The target was a glutaredoxin domain-containing protein from Burkholderiales, with the sequence: MTNWASLRSLAIVVLLVWGGSQALSWWQDRRFAEAVRLGSQQHELVVFSTDTCPYCARARTWLNAQDVRWRECHVEHDAACQEAYQAQGAPGVPLVRVGSAESGAGVLWNLGFSPAWVASAMARLDAQQPAAQGPAQRPAHRPSADTSPRP

The starting design was a 93-residue minibinder, with the sequence: HNLNDMLDPETQQQPVRVKFVKKSIKFIIRYLKKVERELRRARRRGASKKEIERLENLVEDLKLHIKVLKIMLKIMIIKLKIDMYPMIKAMLP

Predicted structure:
């Protein structure tokens, strides 16, 4: 133990770099969780699973803990789920689908559950979505006494 | 993106913690080069023995910091690959 100042310097650098990396990862994970939770209100999230799938169980635990709206499609017990899974080539589980064919913005598929991928997929569907239902951009009512008929 | 992006942990799934460590190493390398230039100037100008020794010790410390952080980075990358293998294996038919 020859140079105490050099060991202290090394320890400080390692702690700052390691600690900084962990803090950034934690911060990013929280941002993705919020993005997925909010995006799930506007985009359907479906996870295809089997009974003996540890990563499916981890995805389920994460999605429920983050209060995400989602649906599990049990490939082994639901004929519609089995058909949809096989239509994608049965690539393995968890198989993740974001969006729906009925939404007009399309559907994105991913093999494996990743909050970062799900957040990205939801953002891409937002960018492709027609702006047909702007929520409050149209004027509400005019205060005029001579009101026009409304559509 | 597609299945290929998700199966390759080195392309799009490289976590921010790995990127941060890479940037930290790059920063320390730049500082090491600056200190090495300062040491060469000090030797040419006949600076005091104490000043030259201080700069030499700093150069040695920075080299050790870089070496240790590169090992940390390797361990982080290996850990990512180990975590991905069970998921890939479970996806095989």

The site lay mainly along the target's N-terminal helix. The binder's first helix covered the stretch from target Val17 to Gln28, while its second helix ran along target Ser6 to Trp18 and reached target Tyr55 and Leu111 at its far end. All structures and binding outcomes described here were computed by a predictive model, not measured.

The first candidate changed binder glutamine 13 to arginine and histidine 65 to tyrosine. Gln13, in the first helix, had no lasting contact; His65, in the second, hydrogen-bonded to target Ser9 and lay against Leu10 and Val13. Relative to the starting design, the pair made a better predicted binder, which became the running best. Tyr65 kept the histidine's contacts, Arg13 reached target Ser25 and Asp29, and in a shifted pose binder Asp5 hydrogen-bonded to target Phe113 and Ser114. Either the longer arginine or the larger ring may have helped.

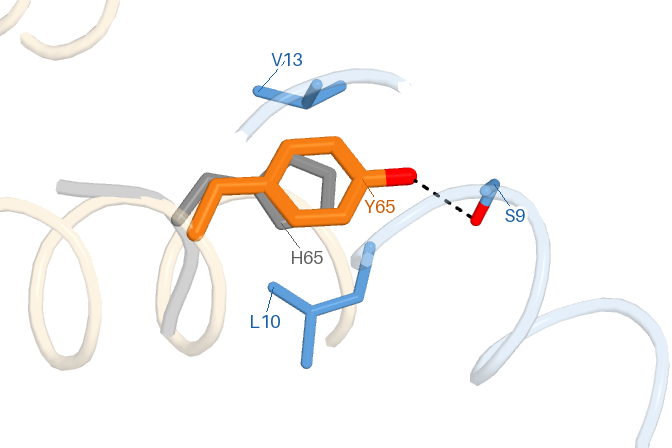
Histidine 65 to tyrosine beside target Ser9, Leu10 and Val13, with the old side chain gray, the new one orange and target residues blue. Only one of the repeated predictions is pictured each time, with dashes for its possible hydrogen bonds; the description keeps to bonds found in a majority of the models.

The next candidate changed proline 15 to lysine, at a first-helix position with no persistent target contact. Following this substitution, the complex showed improved predicted binding, and Lys15 was carried forward. The lysine found no partner either. However, binder Arg13 formed a salt bridge with target Asp29, and binder Asp5 traded target Phe113 and Ser114 for Trp117 and a backbone hydrogen bond with Asn110. Proline lacks the amide hydrogen a helix needs, so its removal may have let this helix settle more favorably.

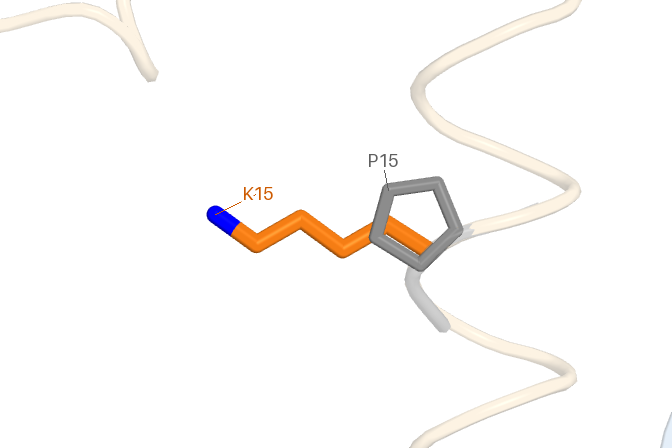
Proline 15 to lysine, with no target residue near enough to be drawn.

Binder Asp8, in the N-terminal loop, rested on target Tyr55 and formed a salt bridge with target Arg58. The binder was modified by changing aspartate 8 to valine, and its predicted affinity fell sharply, so the aspartate stayed. Val8 still met Tyr55 but could not pair with Arg58. Losing that charge pairing was the likely cost, and new contacts from binder Gln12 to target Ser114 and binder Ala90 to target Tyr55 did not compensate.

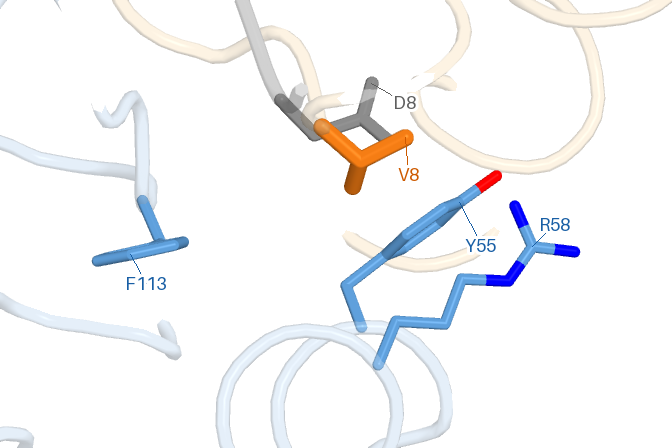
Aspartate 8 to valine, with target Tyr55, Arg58 and Phe113.

Changing proline 86 to lysine replaced a second-helix residue that sat against target Tyr55. The effect was to raise predicted affinity, and this candidate became the running best. Lys86 only grazed Tyr55, and binder Asp83 lost its backbone hydrogen bond to that residue, but binder Ala90 settled onto the ring. Binder Met91 left target Leu111 to meet Pro94 and form a backbone-to-backbone hydrogen bond with Val93. The benefit probably arose from reseating the end of the helix once the proline was gone.

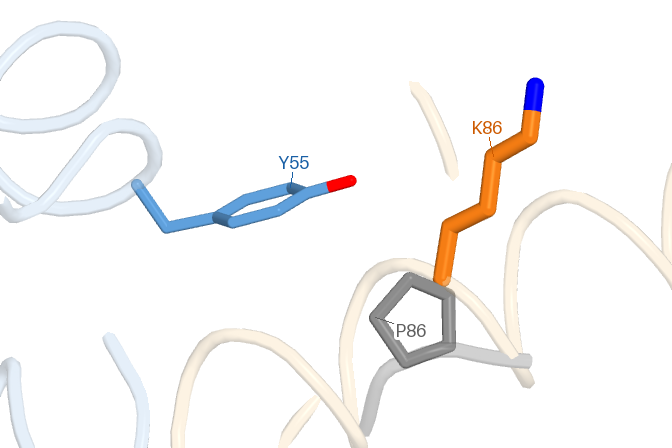
Proline 86 to lysine, with target Tyr55.

Another candidate changed binder alanine 90 to arginine, where the alanine now touched target Tyr55. Relative to the running best, this made an equivalent predicted binder and was not retained. Arg90 reached target Pro54 as well as Tyr55, and binder Met91 also met Tyr55. The extra contact may have been offset by the cost of ordering a long, flexible side chain.

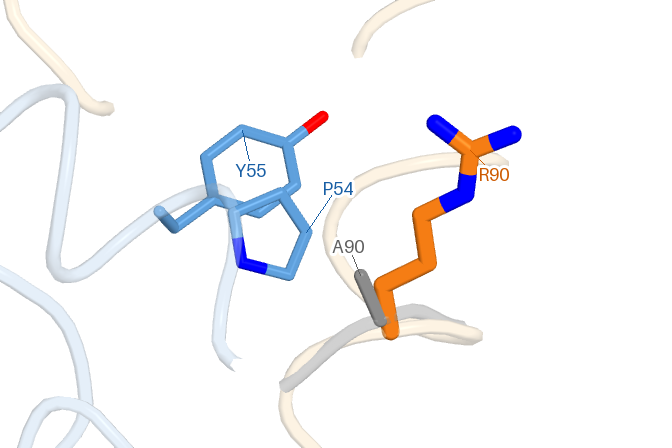
Binder alanine 90 to arginine, with target Pro54 and Tyr55.

Arginine 17 to glycine and valine 21 to glutamine were introduced together in the first helix. Arg17 had lain along target Ser21, Gln22 and Ser25, hydrogen-bonding to Gln22 and Ser25, while Val21 had met target Val17. Following these substitutions, the complex showed impaired predicted binding, and both were dropped. The new residues made only glancing contact, and binder Arg13 no longer lay against target Trp26 and Asp29. Glycine removed hydrogen bonds and may have loosened the helix, while glutamine put a polar group beside a nonpolar one; their shares of the loss could not be separated.

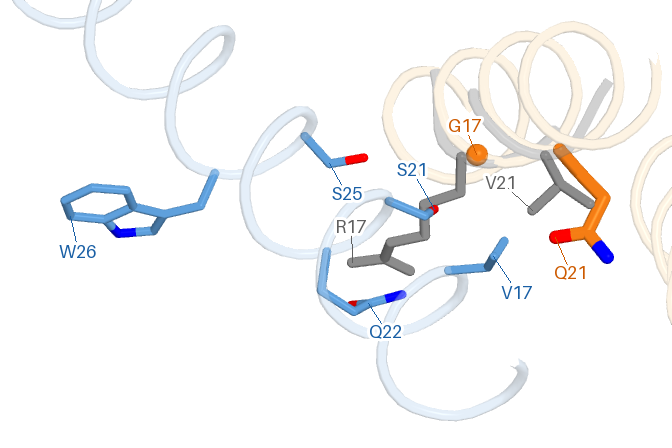
Arginine 17 to glycine and valine 21 to glutamine, with target Val17, Ser21, Gln22, Ser25 and Trp26.

The binder's C-terminal Pro93 brushed the target loop of Ala90, Pro91 and Gly92. When proline 93 was changed to lysine, predicted affinity held steady, and the running best stood. Lys93 made no lasting contact, which suggested that the proline's light touch had contributed little.

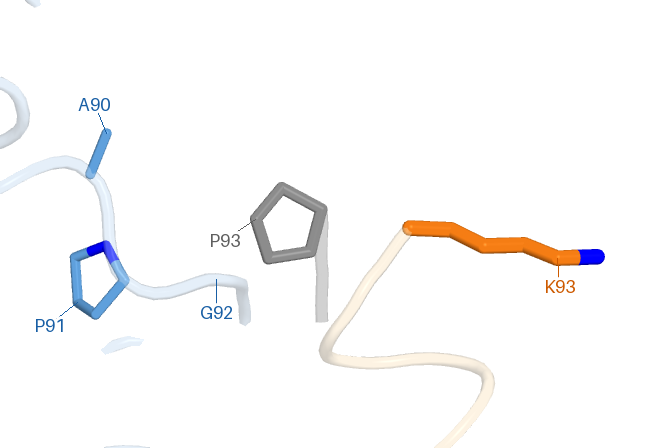
Proline 93 to lysine, with target Ala90, Pro91 and Gly92.

Serine 24 to glutamate altered a small first-helix residue lying against target Val17. This substitution greatly lowered predicted affinity and was discarded. The complex could not be modelled reliably, so no new contacts could be assigned. Plausibly, a longer, charged side chain could be neither accommodated nor solvated against the nonpolar valine.

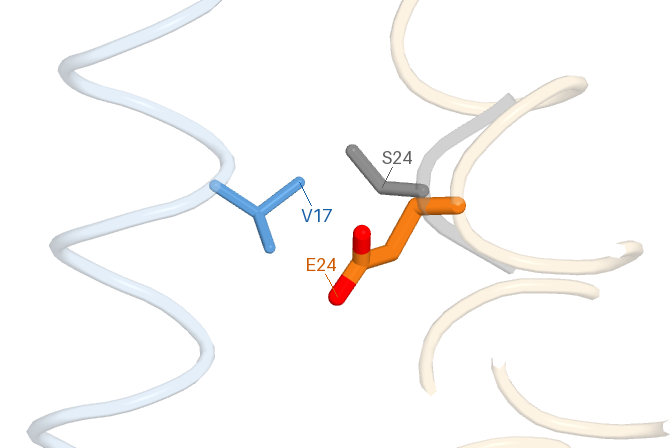
Serine 24 to glutamate, with the variant laid onto the earlier design's pose beside target Val17.

Glutamate 10 to arginine reversed the charge of a first-helix residue that formed a salt bridge with target Arg58. Relative to the running best, the result was an equivalent predicted binder, and Glu10 was kept. Arg10 lay against Arg58 despite their like charges. The contacts did not explain this tolerance, although comparison with the valine at position 8 suggested that binder Asp8 was the more important partner of Arg58.

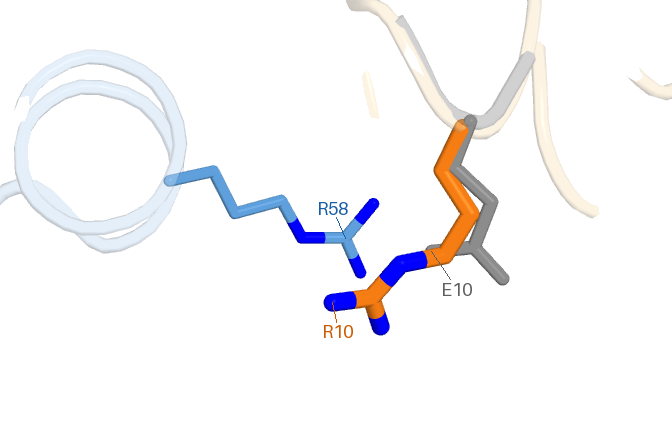
Glutamate 10 to arginine, with target Arg58.

Binder Phe20, in the first helix, spread across target Val17, Gly20, Ser21 and Leu24. Following the change of phenylalanine 20 to tyrosine, the complex showed essentially unchanged predicted binding, and the substitution was not adopted. Tyr20 covered the same residues. The target glycine probably left a shallow hollow that suited either ring, with little for the hydroxyl to add.

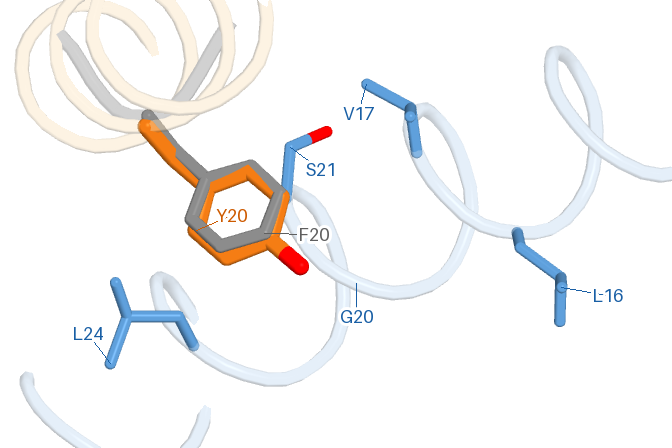
Phenylalanine 20 to tyrosine, with target Leu16, Val17, Gly20, Ser21 and Leu24.

In the binder's N-terminal loop, Asp5 made a backbone hydrogen bond with target Asn110 and leaned on Trp117. The binder was modified by changing aspartate 5 to serine, and its predicted affinity held steady, leaving the running best in place. Ser5 preserved these contacts and added a hydrogen bond to Asn110. The negative charge therefore appeared dispensable, and the added bond may merely have replaced one to water.

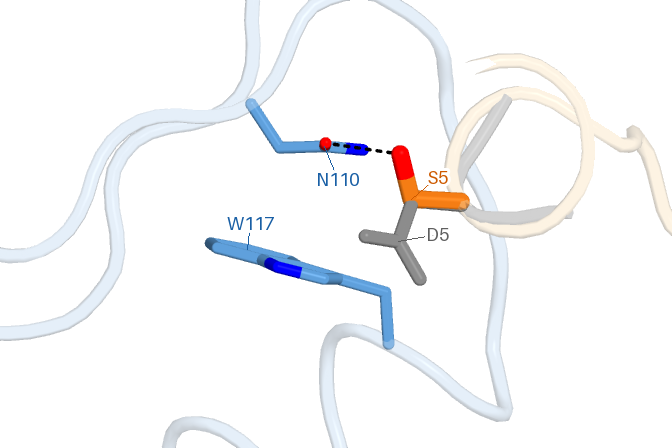
Aspartate 5 to serine, with target Asn110 and Trp117.

Aspartate 5 to asparagine placed a neutral residue of similar size at the same contact with target Asn110 and Trp117. It left predicted affinity about the same and was not carried forward. Asn5 retained the aspartate's contacts, and binder Met91 gained one with target Tyr55. As with serine, the position seemed to depend little on which small polar side chain it carried.

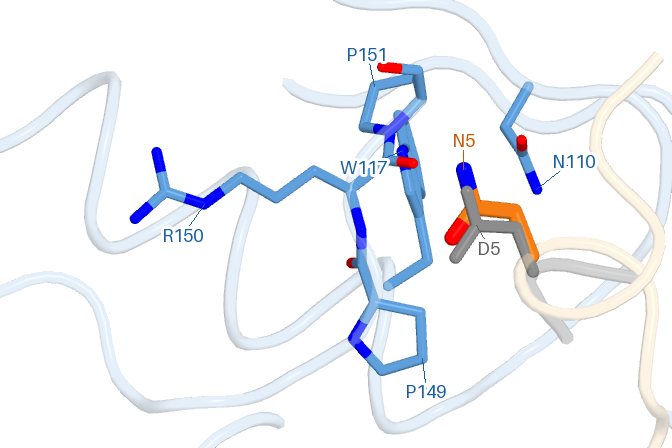
Aspartate 5 to asparagine, with target Asn110, Trp117, Pro149, Arg150 and Pro151.

A second-helix candidate combined valine 68 to glutamate with alanine 90 to valine; the original residues touched target Leu10 and Tyr55, respectively. Relative to the running best, the pair made a comparable predicted binder, and neither was kept. Glu68 still met Leu10, perhaps through its methylene groups, and Val90 touched target Pro54 and Tyr55. Binder Met91 gained contact with Tyr55 but lost its backbone bond to target Val93. The substitutions may each have been neutral or may have cancelled.

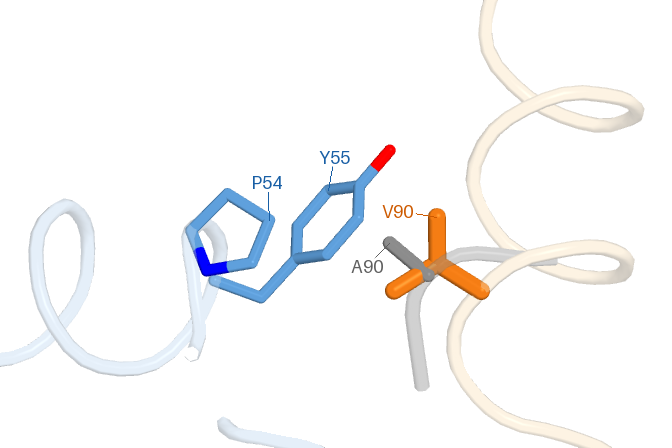
Binder alanine 90 to valine, with target Pro54 and Tyr55.

Arginine 17 to glutamine returned to the binder position facing target Ser21, Gln22 and Ser25. Following this substitution, modelled binding was essentially unchanged, and the arginine remained. Gln17 lay against Ser21 and Ser25 and still hydrogen-bonded to Gln22 and Ser25. This uncharged, polar patch was apparently served as well by an amide as by a positive charge, and glutamine preserved the bonds that glycine had lacked.

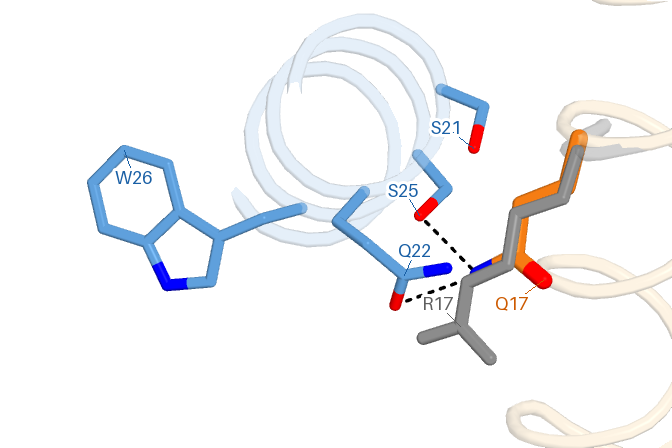
Arginine 17 to glutamine, with target Ser21, Gln22, Ser25 and Trp26.

The binder was next modified through asparagine 4 to lysine, in the N-terminal loop, and aspartate 83 to methionine, in the second helix, at positions that only skimmed target Ser114 and Tyr55, respectively. Its predicted affinity held steady, and the pair was set aside. Both new residues stayed at the fringe, although binder Met91 gained contact with Tyr55. These side chains were probably too peripheral for their charge to matter.

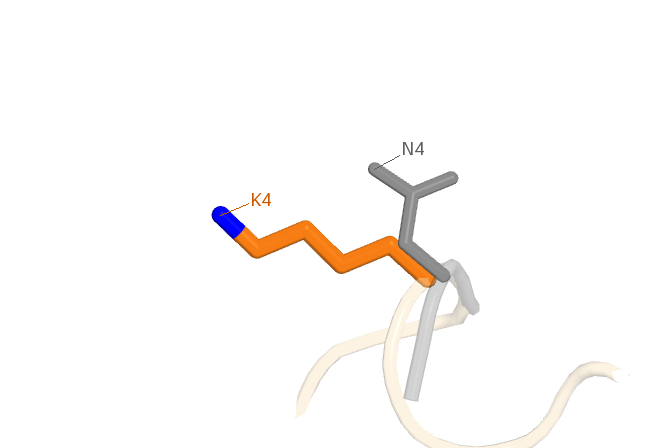
Asparagine 4 to lysine, with no target residue close enough to be shown.

Arginine 13 to serine shortened a binder side chain that lay across target Ser25 and Trp26 and formed a salt bridge with Asp29. The substitution kept predicted affinity roughly unchanged, and Arg13 stayed. Ser13 scarcely reached Ser25, and binder Arg17 lost its hydrogen bond to target Gln22. The salt bridge thus seemed to add little. This hinted that Tyr65 lay behind the first candidate's gain, though it was never tested alone and the background had since changed.

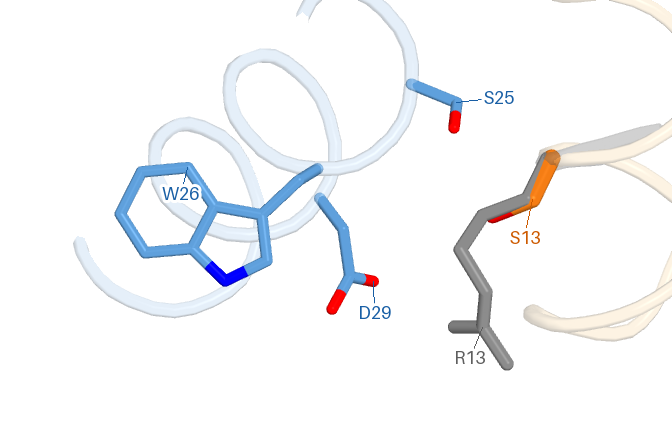
Arginine 13 to serine, with target Ser25, Trp26 and Asp29.

Histidine 1 to leucine was paired with aspartate 61 to serine. Binder His1 lightly touched target Leu111, and Asp61, in the second helix, hydrogen-bonded to target Ser6. Relative to the running best, this candidate was an equivalent predicted binder and was not adopted. Neither new residue held a stable contact, suggesting that both original interactions were expendable, perhaps because they lay at the edges of the interface.

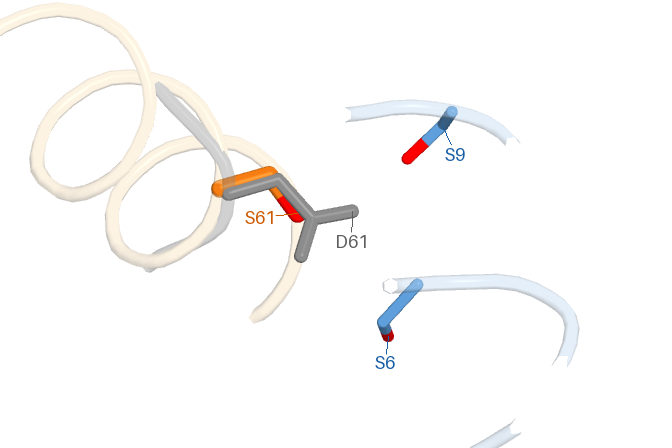
Aspartate 61 to serine, with target Ser6 and Ser9.

The overall best design carried glutamine 13 to arginine, proline 15 to lysine, histidine 65 to tyrosine and proline 86 to lysine. It was predicted to bind far better than the starting design, and its interface was modelled with confidence. Its sequence was: HNLNDMLDPETQRQKVRVKFVKKSIKFIIRYLKKVERELRRARRRGASKKEIERLENLVEDLKLYIKVLKIMLKIMIIKLKIDMYKMIKAMLP

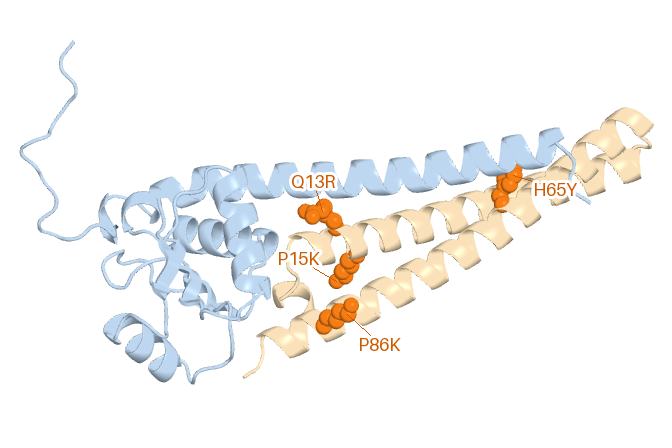
The whole final complex, with the target pale blue, the binder pale orange and side chains that differ from the start as orange spheres.

Taken together, the predictions favored a binder that covered the target's N-terminal helix with mostly nonpolar side chains. Binder Leu64, Tyr65, Val68, Leu69 and Met72 lined target Ser9 to Trp18, while phenylalanine or tyrosine at binder position 20, Val21 and a small residue at 24 surrounded target Val17. Arginine or glutamine at binder position 17 supplied hydrogen bonds to target Gln22 and Ser25. Beyond that helix, the predictions favored aspartate at binder position 8 against target Arg58, and a helix end that set binder Met87 and Ala90 on target Tyr55 and the backbone of binder Met91 against target Val93. Several of these positions were never varied, so their roles rested on modelled contacts alone.

The predictions disfavored prolines at binder helical positions 15 and 86, valine in place of Asp8, glutamate at 24, and glycine at 17 combined with glutamine at 21. Extra contacts from binder positions 5 and 90 brought no predicted gain, and the salt bridges from positions 10 and 13 could each be given up. The gains traceable to single substitutions both came from replacing a helical proline with a lysine that itself made little or no contact with the target.